Designing a minibinder against chorismate mutase from Gammaproteobacteria

Target sequence: MSDQDQLKALRVRIDGLDEKILELISERASCAQQVARAKLLSLPAGEKAVFYRPEREAWVLKHIMELNQGPLDNEEVARLF

Starting binder: MNEEKEQIRAEIRELRKFRRGLLEIIRPRERRAKDGDEKAADTIAGLESLARTMRARIRALERRLAEMQ

Co-folded model of the target and the binder:
């Protein structure tokens, strides 16, 4: 397999990964919207929405940093979430 | 009702956040790449391509919102 063939295959793979990233971002946005709607619809009178951000956000960032095995450092990966 | 519009707005918001993060990762590497850091240059090339693709997707979604009004 030539070096040109390997480079071409890597570019095709990267293009496919970019497409999957866009699909996952769209799905994540849809799920987040559904969570927000469910919280609003489930609010009883006299009870406020829990706009949970600090504890949930910290857990997500810690989880993503623990999963990170790529070339970006943890703080850089966290900027994407 | 306006459920589709809100889902499109949510997608644009997430794409903008992600793209902003990509640009923040790229920016400090630009000087190092000019100074010959090949690892920085490789990272920039990949992330810039993705950021451009996301900007195009954002623009397409913005046009779709405008057409739905």
């Amino acid at each position: 397999m030539s070096d040109q063939d390997q480079l071409k295959a890597l570019r095709v793979r990267i293009d496919g990964l970019d497409e999957k990233i866009l699909e996952l971002i769209s799905e994540r946005a849809s799920c987040a919207q559904q969570v927000a709607r469910a919280k609003l619809l489930s609010l009883p009178a006299g009870e406020k929405a829990v706009f949970y951000r600090p504890e949930r956000e910290a857990w997500v960032l810690k989880h993503i940093m623990e999963l990170n095995q790529g070339p970006l450092d943890n703080e850089e990966v966290a900027r994407l979430f | 009702m306006n459920e589709e519009k809100e889902q499109i707005r949510a997608e644009i918001r997430e794409l903008r956040k992600f793209r902003r993060g990509l640009l923040e990762i790229i920016r400090p590497r630009e000087r190092r790449a000019k100074d010959g850091d090949e690892k920085a240059a490789d990272t920039i090339a990949g992330l810039e391509s993705l950021a451009r693709t996301m900007r195009a997707r954002i623009r397409a979604l913005e046009r779709r919102l405008a057409e739905m009004q």

Nothing here rests on measured binding; every structure and outcome is a prediction.

1. What does K17V/I25R do in the binder's first helix? Result: a large predicted loss, with no reliable placement on the target. In the starting design, K17 hydrogen-bonds to the backbone of target F81, and binder I25 rests against target L72, E76 and L80. Valine cannot make that side-chain bond, and arginine probably suits the leucines poorly. The start remains the running best.

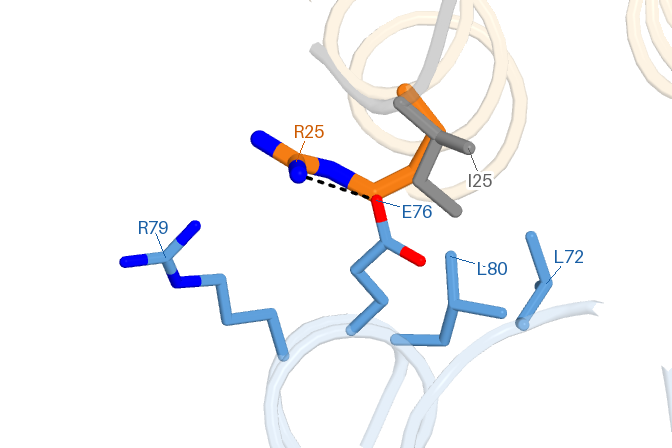
I25R beside target L72, E76, R79 and L80, with the old side chain gray, the new one orange and target residues blue. In every panel, a dashed line is a polar contact in that particular model; the text follows the consensus of the predictions, so the two can differ.

2. How does E11D/R13H/F18L fare in the same helix? Result: predicted binding is much weaker, and the binder's position becomes uncertain. E11 originally hydrogen-bonds to target S26, R13 grazes target Q33, and F18 lies against target I25 and L80. The smaller side chains at 11 and 18 may fall short of their partners.

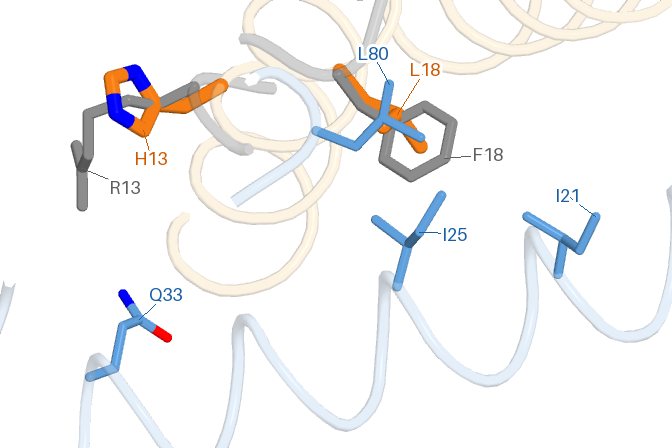
F18L and R13H with target I21, I25, Q33 and L80.

3. What follows from M1S/M54I? Result: predicted binding is essentially unchanged, and the swaps are not kept. Position 1 has no lasting target contact either way. On the second helix, M54 packs against target L22, whereas isoleucine only brushes target I25, suggesting some tolerance for another hydrophobic residue here.

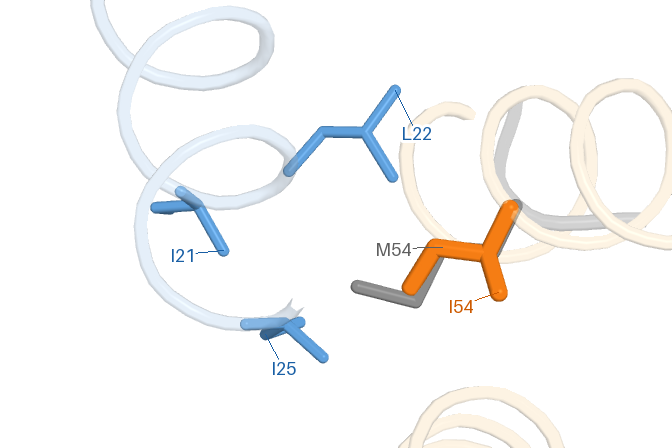
M54I with target I21, L22 and I25.

4. What about R29S/L50R, one swap on each helix? Result: the modelled interface deteriorates sharply, leaving no dependable pose. Serine cannot replace the salt bridge from R29 to target E76. L50 normally sits against target D18; arginine might seem a natural partner for that acid, but its own effect cannot be separated out.

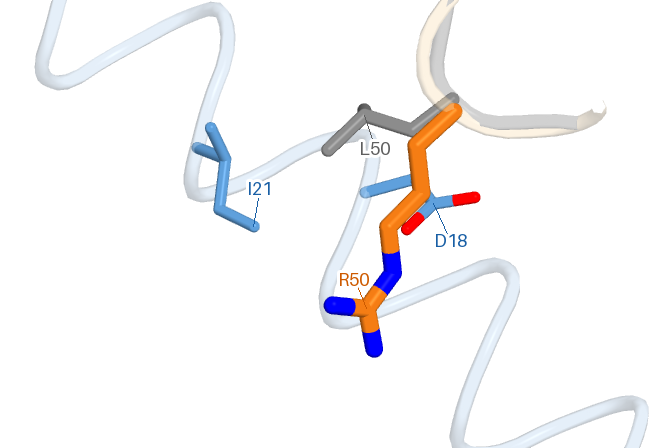
L50R overlaid on the earlier design's pose, with target D18 and I21.

5. How does the first helix take L22T/E24R/R29E? Result: these swaps are predicted to impair binding severely, and no clear complex emerges. In the running best, binder L22 touches target L80, while E24 and R29 pair with target R79 and E76. Reversing both charges probably turns attraction into repulsion, and threonine offers less hydrophobic surface.

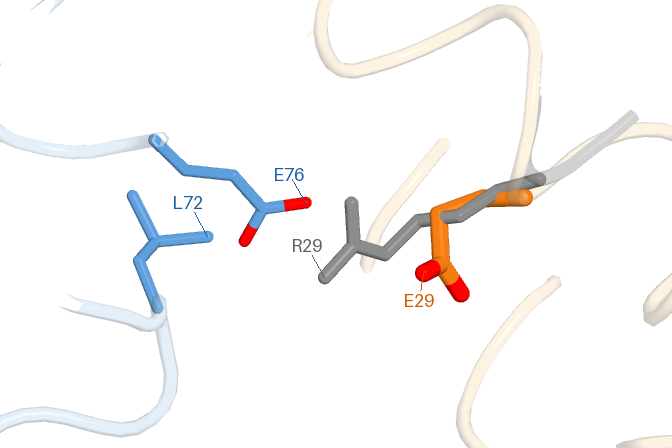
R29E overlaid on the earlier design's pose, with target L72 and E76.

6. What is the effect of Q7T/E38K/D42L? Result: a predicted loss. On the first helix, position 7 goes from grazing target S30 and Q33 to hydrogen-bonding with Q33. Second-helix positions 38 and 42 have no stable target contact before or after. The contacts do not explain this outcome.

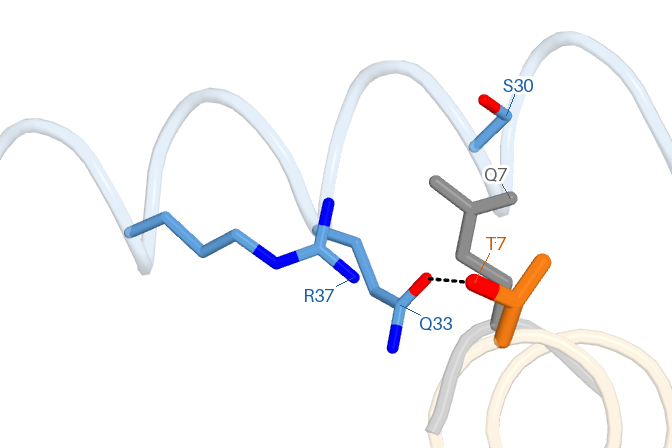
Q7T with target S30, Q33 and R37.

7. What happens with A10T/E11R/L50F? Result: the modelled interaction gets far weaker, and the new contacts cannot be trusted. Beforehand, A10 skims target A29 and Q33, E11 bonds to target S26, and L50 meets target D18. Every replacement is bulkier, so crowding is a plausible cause.

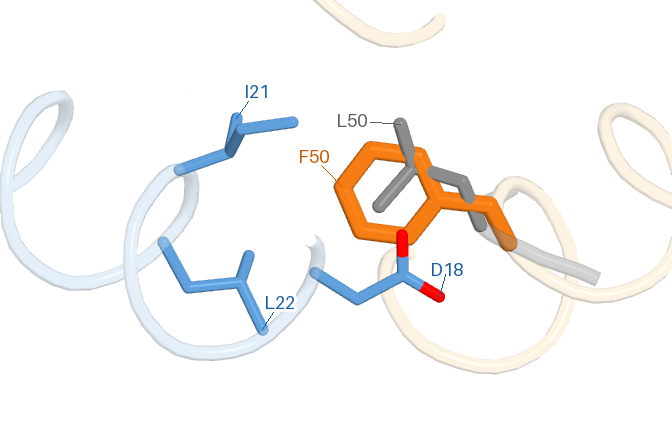
L50F with target D18, I21 and L22.

8. How does E14L/G21V/R29L, all on the first helix, compare? Result: a large predicted loss, without a settled pose. The leucines remove the charges that pair E14 with target R28 and R29 with target E76. Valine also adds bulk where G21 lightly meets target R79 and L80. Any of these could contribute.

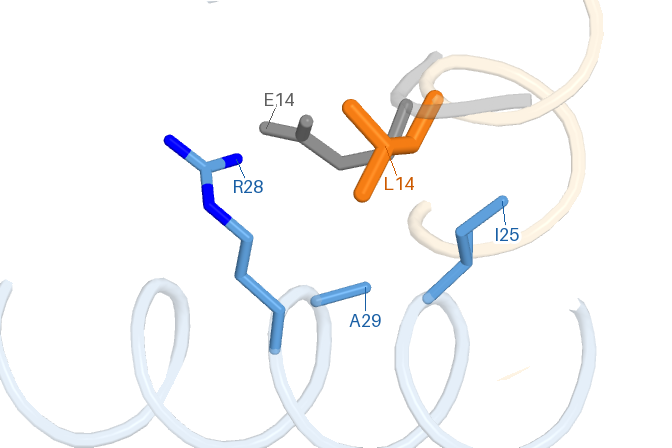
E14L with target I25, R28 and A29.

9. What do the tyrosines of L15Y/R29Y bring? Result: predicted binding is weaker. Y15 retains leucine's contact with target I25 and adds packing and a backbone hydrogen bond at target L22. Y29 replaces the salt bridge to target E76 with a hydrogen bond. Losing that charge pair may outweigh the added contacts.

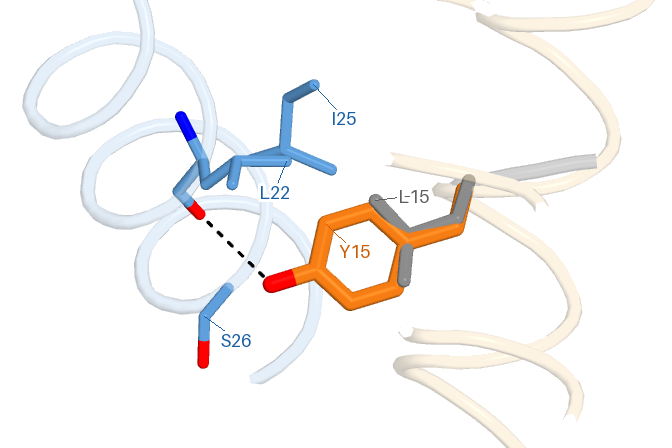
L15Y with target L22, I25 and S26.

10. Where does E14S/L22F/R57M lead? Result: the modelled interface deteriorates greatly, and the binder cannot be placed with confidence. The swaps remove E14's pairing with target R28, enlarge binder L22 beside target L80, and replace R57, which just reaches target S26. This round cannot single out a cause.

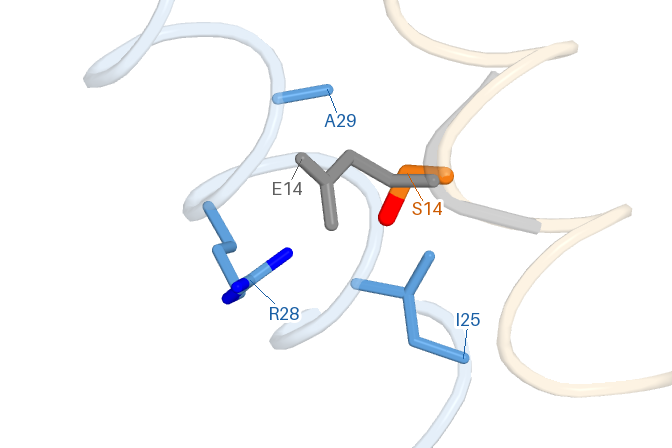
E14S with target I25, R28 and A29.

11. What comes of R13G/L22I/L50D? Result: predicted binding is far weaker, with no convincing pose. Aspartate at 50 would put a negative charge against target D18, probably repelling it. Glycine may also loosen the first helix near target Q33, and isoleucine may fit differently against target L80.

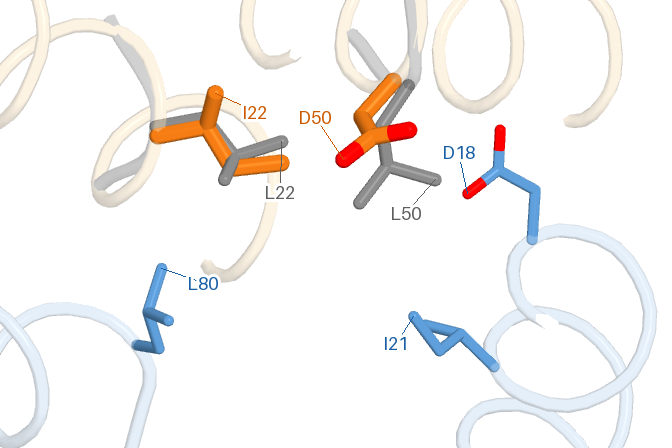
L50D and L22I overlaid on the earlier design's pose, with target D18, I21 and L80.

12. What does T53K/R57K/A60R do on the second helix? Result: a predicted gain, and this becomes the running best. Where T53 only grazes target L22, K53 forms salt bridges with target D15 and D18. K57 turns a faint contact with target S26 into a hydrogen bond, while position 60 still has no steady partner. Binder F18 also gains packing against target F81. Matching the acidic patch with lysine probably helps, though no swap is tested alone.

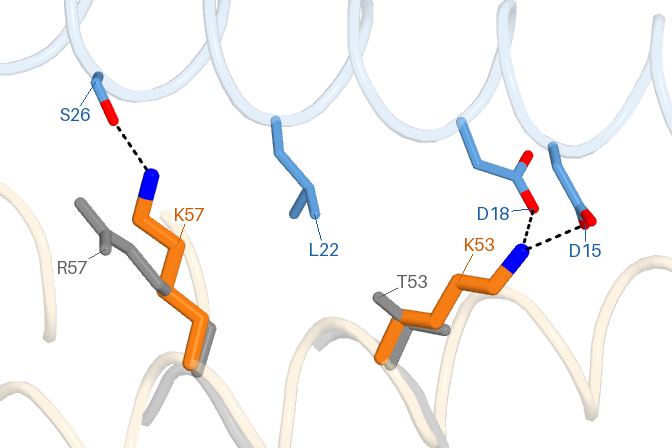
T53K and R57K with target D15, D18, L22 and S26.

13. How do the smaller side chains of Q7T/E14A/L15S fare? Result: the modelled interaction gets stronger, and all three are carried forward. Their own contacts fade: position 7 with target S30 and Q33, 14 with target A29, and 15 with target I25. The salt bridge to target R28 disappears, but so does the closeness of binder K17 to that like charge. Binder F18 trades target F81 for I21, M54 gains target I25, and K57 bonds to the backbone of target L22. Trimming the first helix may let the binder settle differently.

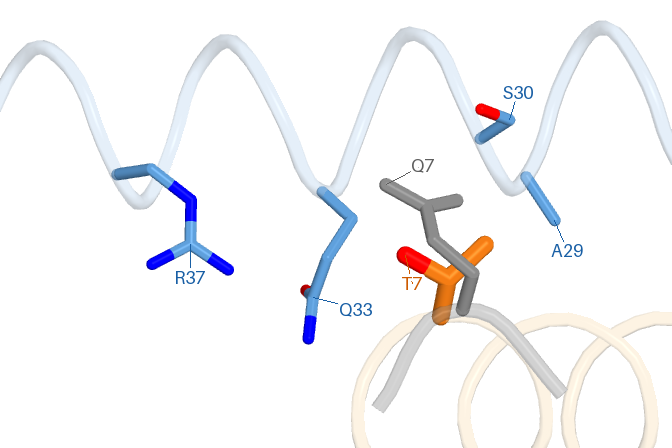
Q7T with target A29, S30, Q33 and R37.

14. What follows from A14E/M54A/K57R? Result: a large predicted loss, leaving the pose unresolved. Positions 14 and 57 revert to their starting residues, which may disturb the new seating and K57's bonds to target L22 and S26. Alanine is probably too short to replace M54 against target L22 and I25.

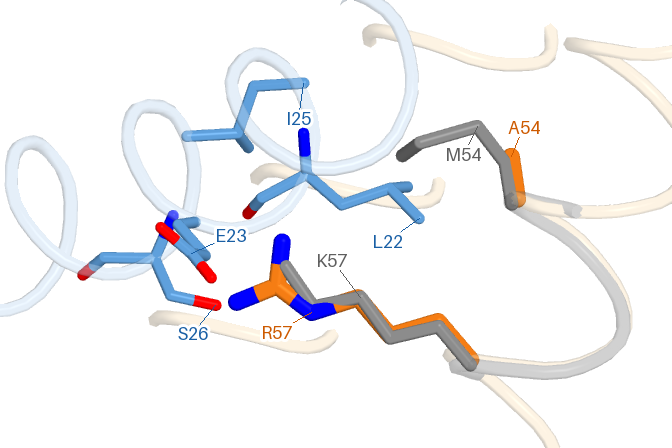
K57R and M54A overlaid on the earlier design's pose, with target L22, E23, I25 and S26.

15. How does R29Y/M54L compare with the running best? Result: the pair is predicted to impair binding. Tyrosine again reduces the salt bridge with target E76 to a hydrogen bond. L54 keeps target L22 but loses target I25. Either change could be responsible, despite new packing between binder I25 and target R79.

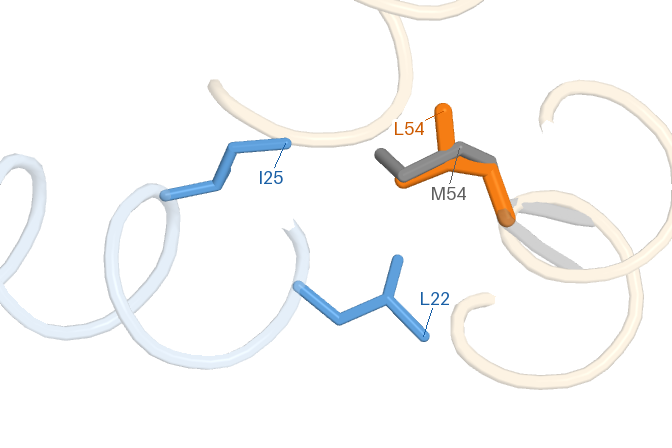
M54L with target L22 and I25.

16. What happens with E11H/T43P? Result: the modelled interface improves, giving a new running best. H11 still packs against target S26 and hydrogen-bonds to its backbone and to target S30. On the second helix, position 43, previously without a steady partner, now meets target L72, as does binder L47. Binder T7 gains a hydrogen bond to target Q33 as A10 loses its packing there. The polar bonds, the hydrophobic cover on L72 or both may account for this.

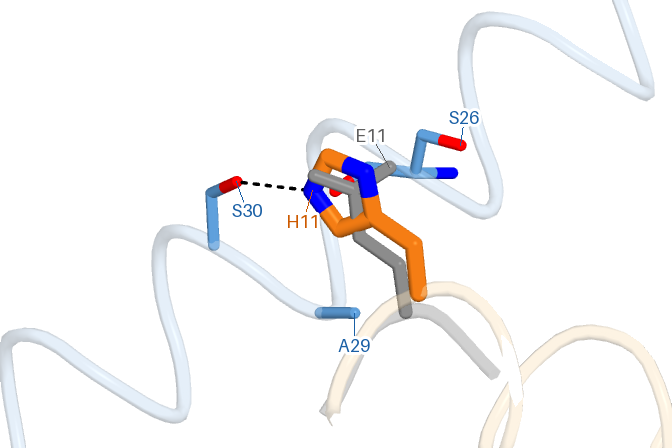
E11H with target S26, A29 and S30.

17. What is the effect of M1S/N2D/R31K? Result: predicted binding stays about level, and the running best is retained. None of these binder positions holds a lasting target contact before or after, which fits the outcome.

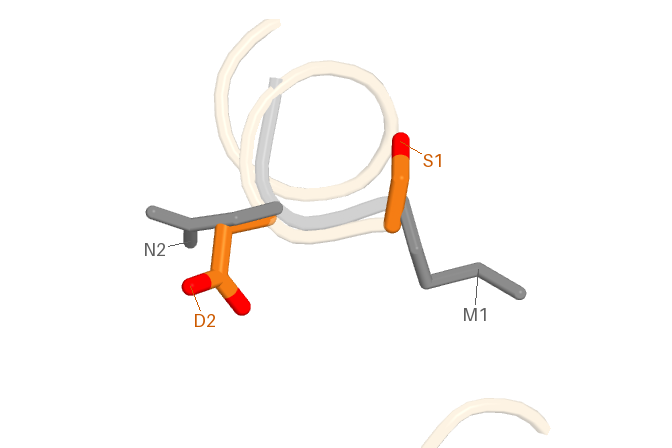
M1S and N2D, with no target residue near enough to draw.

18. What does F18W/E24D/M54N do? Result: the modelled interaction gets weaker. W18 preserves packing against target I21, I25 and L80 and adds a hydrogen bond to the L80 backbone. However, the shorter D24 loses the salt bridge to target R79, and polar N54 keeps target L22 but gives up target I25. Those losses may outweigh the added bond.

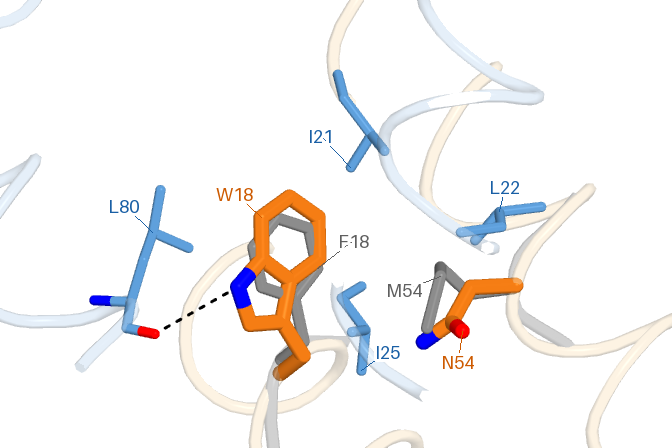
F18W and M54N with target I21, L22, I25 and L80.

The best design overall comes from round 16. It carries Q7T/E11H/E14A/L15S/T43P/T53K/R57K/A60R, its modelled interface is confident, and its predicted binding is far stronger than the start's.

Final binder: MNEEKETIRAHIRASRKFRRGLLEIIRPRERRAKDGDEKAADPIAGLESLARKMRAKIRRLERRLAEMQ

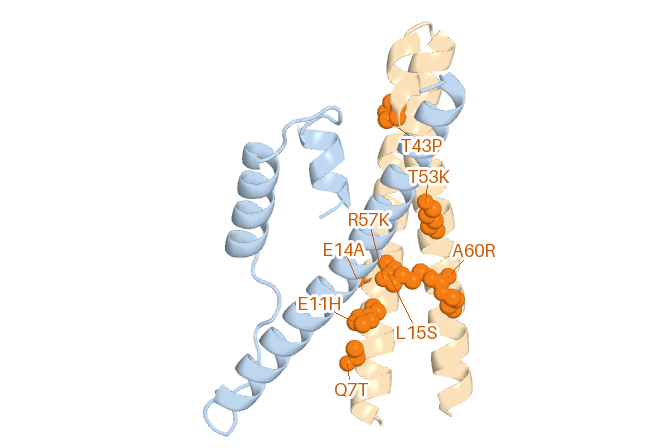
The final complex, with the target pale blue, the binder pale orange and side chains that differ from the start as orange spheres.

For this target, the predictions favor a hydrophobic core flanked by complementary charges. Binder F18, L22 and I25 on the first helix, with P43, L47, L50 and M54 on the second, cover target I21, L22, I25, L72 and L80. Around them, the favored side chains are long and charged: E24 for target R79, R29 for target E76, and K53 for target D15 and D18. Polar T7, H11 and K57 supply hydrogen bonds along target S26, S30 and Q33, and K17 reaches the backbone of target F81. Small residues at binder 14 and 15 do well together with T7, even at the cost of a salt bridge.

The predictions disfavor designs that replace R29, reverse or shorten E24, put charge or an aromatic ring at binder 50, or make binder 54 small or polar. Because every swap is tried alongside others, these preferences are inferences from combinations.